# A minibinder against dTDP-4-dehydrorhamnose 3,5-epimerase

The target was dTDP-4-dehydrorhamnose 3,5-epimerase from Actinomycetota.

Target sequence: MKYTELGVAGVHLVELEPFTDDRGAFARSFDADEFEARGMRPRVAQCNTSWNHRAGTLRGLHLSLPGHPESKFIRCTRGAIVDVAVDVRPDSPTYLKHVQVELSADNRHGLYLPPHLAHAYITLTDDTEVLYMVSVPYAPGAEMGYPYDDPAFGIRWPREVAVISDKDASWPAFDAEANAALFAAGVSA

Starting binder: GDDDFEGYTPEQREEAKKFKREFNEVKKAVEAEGLKMTKSEELFLQPILFMPKEERPLVLDVAEKRKGKDAEKMKKIAKIFKKYVKELLKR

Predicted structure:
């Protein structure tokens, strides 16, 4: 697999290197030793799949409490998405920067997110499926979020939102002091 | 939606019910003071109950000092949450 670190610290684009024959192709799509060698979390605790009926379905921005260090490895297995990660880590050299990447069944790209990024995607196609591997088990109530359109982040979405849950439309506005307090509390334990 | 525990194990489901009951107690205390939380305010405050009990006051102190459009309302709510958290630490 080919790894490229993007403009948010620890975020990697992962491209397949297919082995092709008359039947089609084979590619390794996850390698724990290659992840570990690059400082990426190799553990897969759970895999999640989301199904999206309509283009313009937005999910996020989601993050876990700082005491719940969840990394993600994301692929679009049917259709296409634009995937966005915002760096809300107060001590990061890329604090408040974001990356924006197209993931699709056609490009077969993976996106690795280190813990403590705010994550969202918007679907570009109907009947879009997203698979993501997470490094820690789901923890009830550890989920937080920020608005997908918060001016603090400057995200330019590639299309209008057609479908969003009430929860994802209701996240509190980003507050740098409140965010920093959450990270300070989680670290002190 | 908001009450959905889908994907939880039985143990996670019981823990989530406990936290929901605790949040509802604080929500009732806020309502008794003549306030009603918006969904956004609830989403800001709910995760605080999942933090270690001893760390919750640190985050709530910051919530009391928030600036912006609804800062005075959030300040009042955070004070009520802080009082409730102190009572919980006594248990």
């Amino acid at each position: 697999m080919k790894y490229t670190e993007l403009g948010v610290a620890g975020v990697h684009l992962v491209e397949l290197e297919p082995f092709t024959d008359d039947r089609g192709a084979f590619a390794r799509s996850f390698d724990a030793d290659e992840f570990e060698a690059r400082g990426m979390r190799p553990r897969v605790a759970q895999c999640n799949t989301s199904w999206n009926h309509r283009a313009g379905t937005l999910r996020g921005l989601h993050l876990s409490l700082p005491g719940h260090p969840e990394s993600k490895f994301i692929r679009c297995t049917r259709g296409a998405i634009v995937d966005v990660a915002v760096d809300v880590r107060p001590d990061s050299p890329t604090y408040l920067k974001h990356v924006q990447v197209e993931l699709s069944a056609d490009n077969r790209h993976g996106l690795y997110l280190p813990p403590h990024l705010a994550h969202a995607y918007i679907t570009l196609t109907d009947d879009t499926e997203v698979l993501y591997m997470v490094s820690v088990p789901y923890a009830p109530g550890a989920e937080m979020g920020y608005p997908y359109d918060d001016p603090a982040f400057g995200i330019r979405w590639p299309r209008e939102v057609a479908v969003i849950s009430d929860k994802d439309a209701s996240w509190p506005a980003f507050d740098a002091e409140a965010n920093a307090a959450l990270f300070a509390a989680g670290v002190s334990a | 939606g908001d009450d959905d525990f889908e994907g939880y194990t039985p143990e996670q489901r019981e823990e989530a019910k406990k936290f929901k009951r605790e949040f509802n107690e604080v929500k009732k205390a806020v309502e008794a003071e003549g306030l009603k939380m918006t969904k956004s305010e609830e989403l800001f405050l709910q995760p605080i109950l999942f933090m270690p009990k001893e760390e919750r006051p640190l985050v709530l102190d910051v919530a009391e000092k928030r600036k912006g459009k609804d800062a005075e309302k959030m300040k009042k709510i955070a004070k009520i949450f802080k009082k409730y958290v102190k009572e919980l630490l006594k248990r």

All structures and outcomes here were computed, and none was confirmed by experiment.

## The binder's first and second helices

Trial 1 changed binder Asn24 to Asp, and predicted binding was essentially unchanged. Neither side chain held a steady target contact from this spot on helix 1, so the added charge apparently had little to act on. The starting design remained the running best.

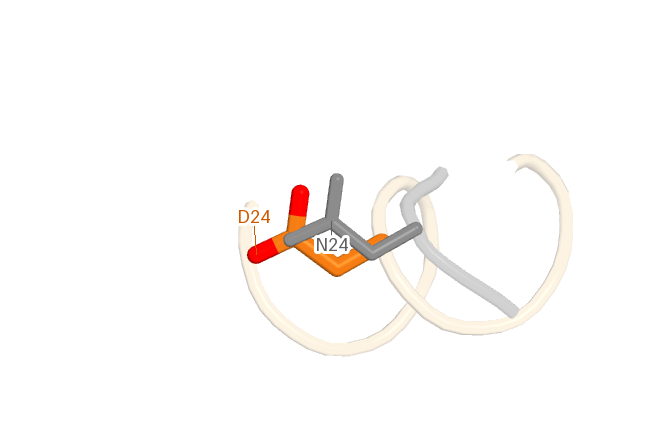
Binder Asn24 to Asp, with the old side chain gray and the new one orange; target residues, blue in the close-ups, are too distant to appear here. Dashes in these pictures mark polar contacts in a single prediction; the description keeps to bonds found in a majority of the models.

Trial 2 swapped Lys39 to Asn in helix 2 and gave a predicted loss. The lysine had rested against target Ser170, whereas the variant could not be placed reliably on the target. A shorter, neutral side chain may have lacked the reach or charge suited to a site near target Asp166. Lys39 stayed.

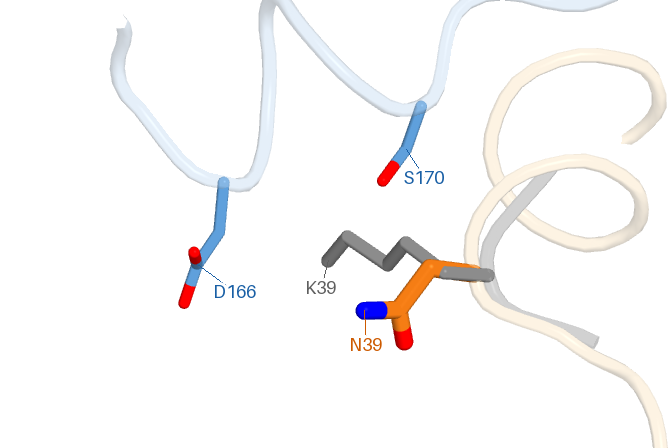
Binder Lys39 to Asn, with target Asp166 and Ser170.

## Around target Ala185 and Pro172

In trial 3, Glu55 to Gly in helix 3 made predicted binding stronger. The glutamate had lain against target Ala185 and hydrogen-bonded to Ser188 and the backbone of Ala189; glycine only grazed Ala185 and Ser188. Elsewhere, binder Ala16, Phe19 and Met51 picked up contacts with target Pro140, Gly141 and Ala185, respectively, while binder Gln12, Leu58 and Val62 gave some up. Removing the side chain may have let the binder settle differently, at little cost because exposed hydrogen bonds compete with water. Gly55 was carried forward.

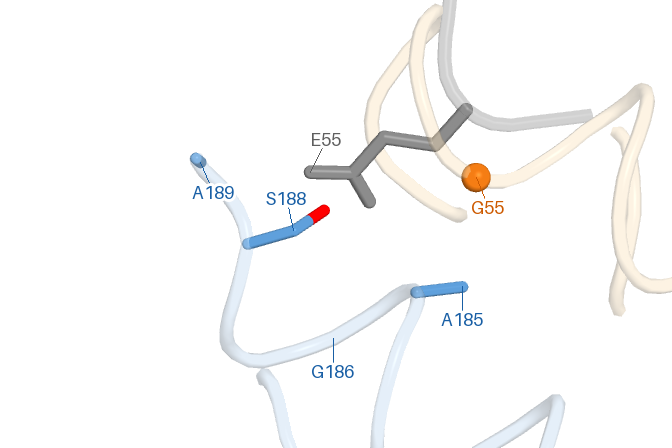
Binder Glu55 to Gly, with target Ala185, Gly186, Ser188 and Ala189.

Trial 4 paired Phe44 to Gly with Met51 to Leu, for a predicted gain. In helix 2, the phenylalanine had covered target Pro172 and Ala178, while glycine merely brushed Pro172. In the following loop, leucine preserved methionine's nonpolar contact with target Ala185. Binder Phe50 also reached target His68, and binder Val62 regained target Ala181. Less bulk may have allowed a closer fit, although neither swap could be credited alone. Both entered the running best.

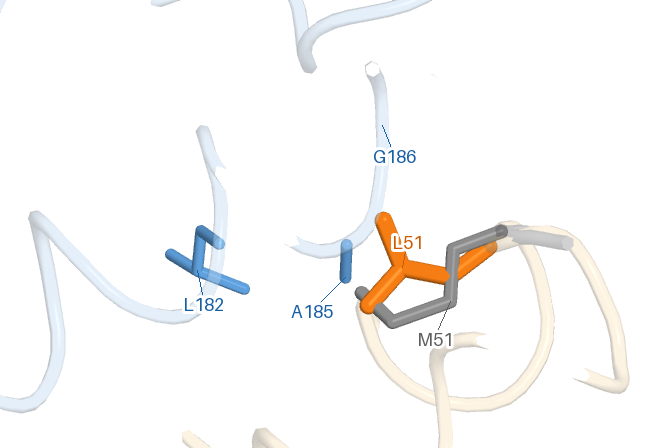
Binder Met51 to Leu, with target Leu182, Ala185 and Gly186.

## Helix 2 across target Ser170 and Leu65

Trial 5 combined Asp2 to Phe with Ser40 to Tyr, and predicted binding was much weaker. Asp2, in the binder's opening loop, had only skimmed target Lys167, while Ser40 in helix 2 had hydrogen-bonded to the backbone of target Ser170. No dependable arrangement emerged for the variant. Tyrosine may have been too large for a close backbone contact, but its effect could not be separated from that of Phe2. Both swaps were dropped.

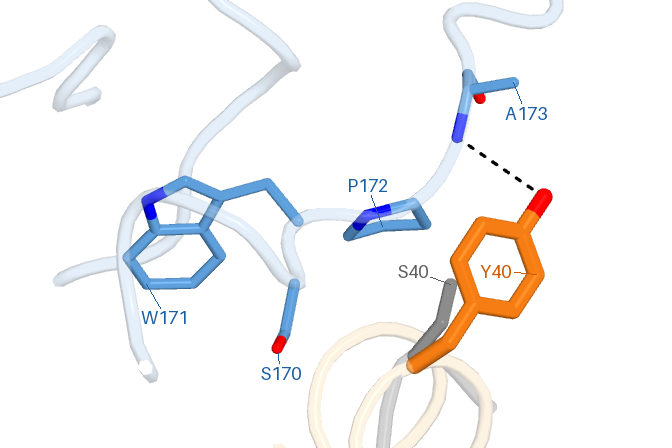
Binder Ser40 to Tyr, with target Ser170, Trp171, Pro172 and Ala173.

Pro47 to Met and Phe50 to Leu, both in helix 2, brought a large predicted loss in trial 6. The proline had sat against target Leu65 and Met144, and the phenylalanine against Leu65, His68, Gly141 and Ala142. The variant's placement was uncertain. Both replacements were hydrophobic, which suggested that shape mattered, whether proline's compact, backbone-constraining ring or phenylalanine's flat face. Neither was kept.

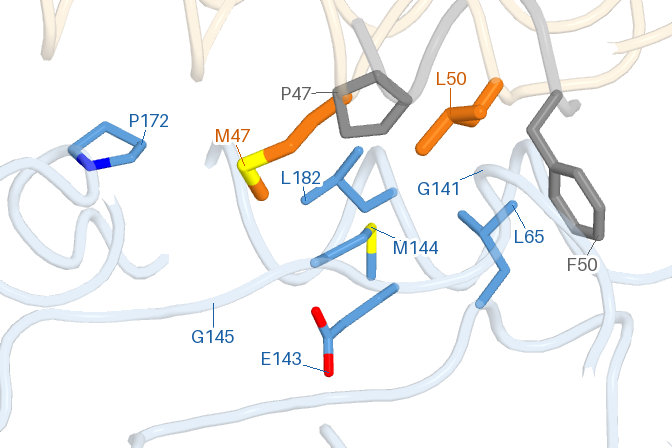
Binder Pro47 to Met and Phe50 to Leu, with target residues including Leu65, Gly141 and Met144.

## Target Asp175 and the loop around Pro140

Trial 7 changed Arg66 to Lys, in the loop after helix 3, and predicted binding became stronger. Arginine had touched target Asp175 and formed a salt bridge with it; lysine kept the charge but had no steady contact in this model. Meanwhile, the backbone of binder Phe5 gained a hydrogen bond to target Tyr138, and binder Glu15 met target Pro140. The local contacts did not explain the gain, which may have reflected these distant adjustments. Lys66 joined the running best.

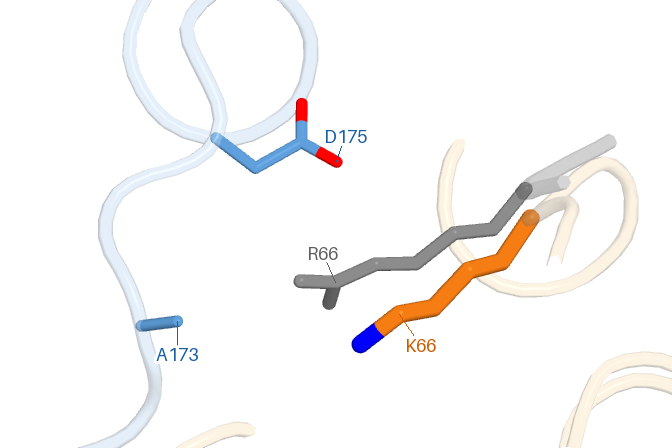
Binder Arg66 to Lys, with target Ala173 and Asp175.

With Phe50 to Tyr in trial 8, predicted binding was weaker. Phenylalanine had touched target Leu65, His68, Gly141 and Ala142, but tyrosine retained only Gly141. Binder Tyr8 gained a hydrogen bond to target Tyr138 and a contact with Pro140, while binder Phe5 and Glu15 lost their hold on that loop. The added hydroxyl seemed to seat the ring differently, unhelpfully in this particular sequence. The swap was set aside.

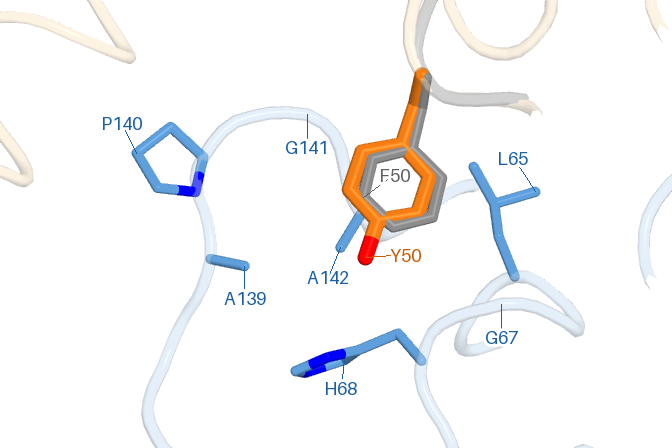
Binder Phe50 to Tyr, with target residues including Leu65, His68, Pro140 and Gly141.

Trial 9, Glu31 to Lys in helix 1, produced a predicted loss. Neither residue made steady contact with the target, though the hydrogen bond from the binder's Phe5 backbone to target Tyr138 disappeared. The charge reversal may have acted indirectly, but the contacts offered no clear mechanism. Glu31 was retained.

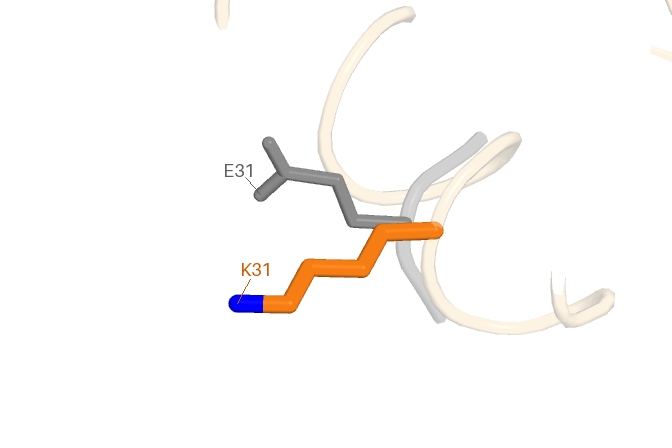
Binder Glu31 to Lys, with no target residue near enough to show.

## The three-helix binding face

Trial 10 made a swap in each of three helices, Glu15 to Tyr, Lys39 to Glu and Val62 to His, and predicted binding fell sharply. The original residues had touched target Pro140, Ser170, and the helix bearing Glu177, Ala178 and Ala181, respectively. The variant had no trustworthy bound position. Glu39 could have been repelled by target Asp166, consistent with the earlier loss on removing this lysine, and histidine may have been too bulky and polar for the alanine patch. The causes could not be separated, and all three swaps were discarded.

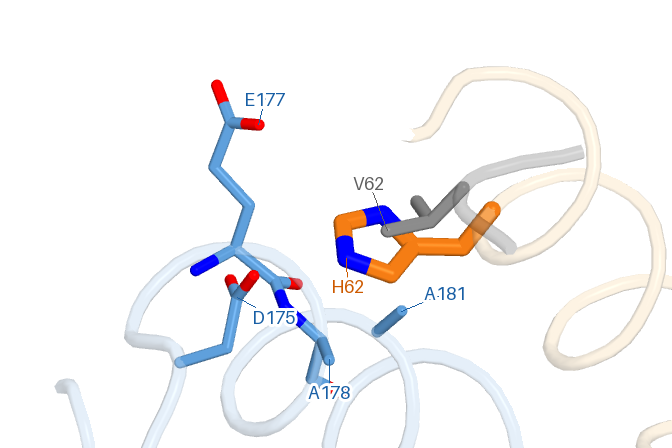
Binder Val62 to His, laid onto the earlier design's pose, with target Asp175, Glu177, Ala178 and Ala181.

Trial 11 combined Phe50 to Tyr with two helix 3 swaps, Arg56 to Gln and Ala63 to Leu, and yielded a predicted gain. Tyr50 lay against target Pro140 and Gly141, giving up phenylalanine's contacts with Leu65, His68 and Ala142. Position 56 had no steady contact before or after, while Leu63 lightly touched target Ala178, which alanine had not. Binder Tyr8 and Gln12 replaced Phe5 and Glu15 in contacts with the target's Tyr138 and Pro140 loop.

Tyr50 alone had been unfavorable in the same background, so one or both helix 3 swaps evidently made the difference, although their sparse contacts did not show how. All three were carried forward.

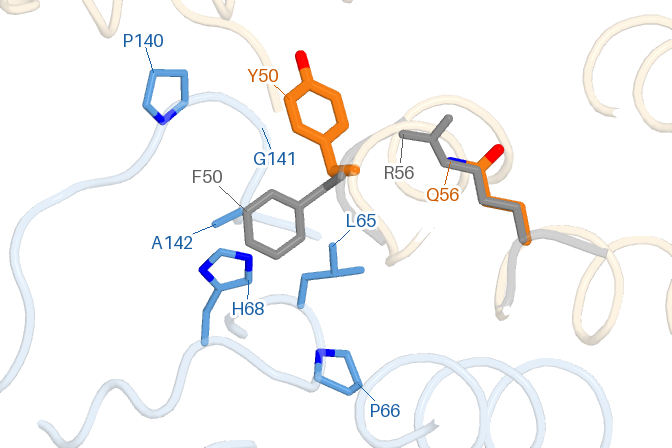
Binder Phe50 to Tyr and Arg56 to Gln, with target residues including Leu65, His68, Pro140 and Gly141.

## The loop after helix 2 and its flanking helices

Leu51 to Asn, in trial 12, left predicted binding far weaker. Leucine had spanned target Leu65 and Ala185, whereas asparagine found no steady partner. The binder shifted, losing the Tyr8 hydrogen bond to target Tyr138, the Gln12 contact with target Pro140 and the Lys39 contact with target Asp166. Since methionine and leucine had both been accommodated, this position probably served as a hydrophobic anchor that a polar amide could not replace. Leu51 stayed.

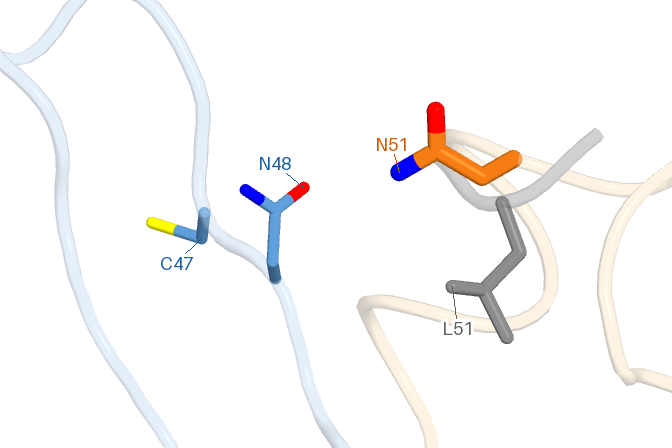
Binder Leu51 to Asn, with the old binder laid onto the new pose, beside target Cys47 and Asn48.

Trial 13 swapped Glu22 to Gln with no appreciable change in predicted binding. This helix 1 position had no steady target contact with or without its charge. The running best stood.

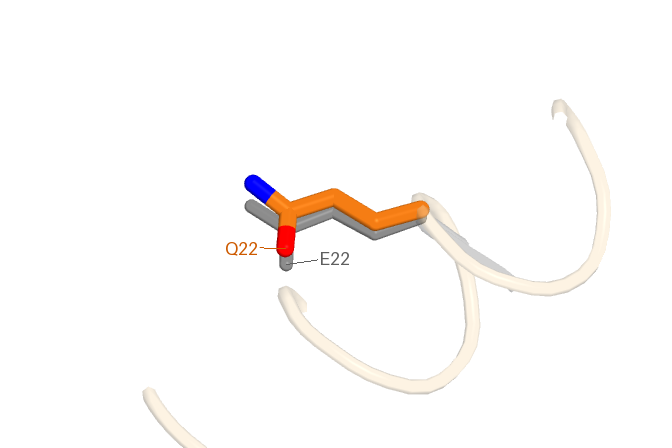
Binder Glu22 to Gln, with no target residue close enough to draw.

Trial 14 tested Asn24 to Asp in the current background, and predicted binding again held level. Neither residue engaged the target, and Asn24 was kept.

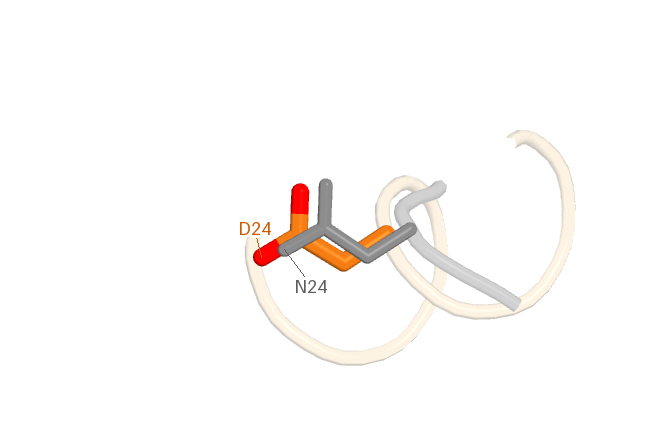
Binder Asn24 to Asp, with no target residue in range.

Trial 15 brought together Gln12 to Arg, Ser40 to Arg and Leu43 to Val, for a large predicted loss. In helix 1, Arg12 kept glutamine's hydrogen bond to the backbone of target Tyr138 but lost its contact with Pro140. In helix 2, Arg40 leaned on target Ser170 without serine's backbone hydrogen bond, and the shorter Val43 retained target Ser170 and Trp171 but no longer reached Lys167. Binder Lys39 also lost its salt bridge to target Asp166.

New contacts from binder Pro47, Leu51 and Val62 to target Met144, Leu182 and Ala178, respectively, did not compensate. A disturbed fit around target Ser170 was a plausible cause, but no swap was isolated, and none was kept.

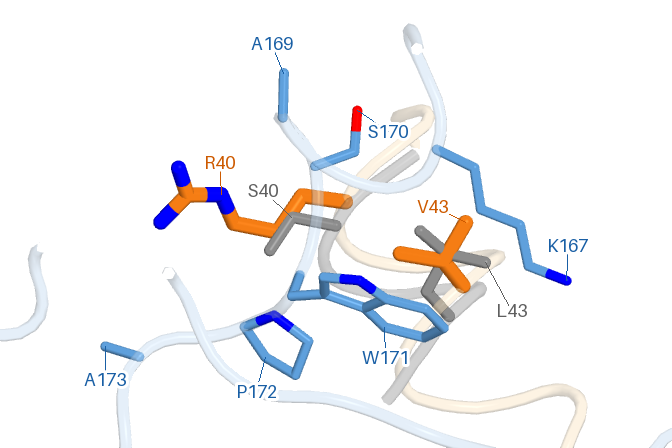
Binder Ser40 to Arg and Leu43 to Val, with target residues including Lys167, Ser170, Trp171 and Pro172.

## The interface as a whole

The overall best design came from trial 11. It carried Gly44, Tyr50, Leu51, Gly55, Gln56, Leu63 and Lys66, had a confidently modelled interface, and was predicted to bind far more strongly than the starting binder.

Final binder: GDDDFEGYTPEQREEAKKFKREFNEVKKAVEAEGLKMTKSEELGLQPILYLPKEGQPLVLDVLEKKKGKDAEKMKKIAKIFKKYVKELLKR

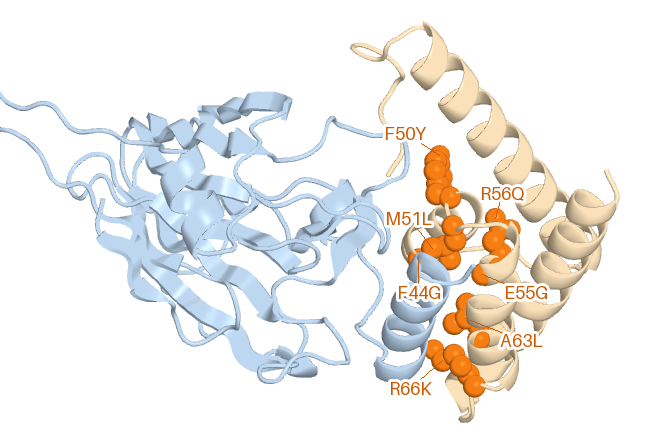
The final complex, with the target pale blue, the binder pale orange and the side chains that differ from the start as orange spheres.

The predictions favored a hydrophobic residue at binder position 51, bridging target Leu65 and Ala185, with Leu58, Val59 and Val62 alongside it on the target's alanine-rich helix. Near target Asp166 and Ser170, they favored keeping the positive Lys39, the small hydrogen-bonding Ser40 and the nonpolar Leu43, though only Lys39 was tested alone. The target's loop from Tyr138 to Gly141 was held by binder Tyr8, Gln12, Ala16 and an aromatic ring at 50, where tyrosine was favored only together with the helix 3 swaps. Lysine was preferred to arginine at 66, and in the final model it formed a salt bridge with target Asp175. Glycine was favored at 55 and, as part of a pair, at 44.

The predictions argued against a polar amide at 51, losing the lysine at 39 and reversing the charge at 31. On evidence from combined swaps only, they also discouraged bulky residues at 40 and 62, and replacing Pro47 together with the ring at 50.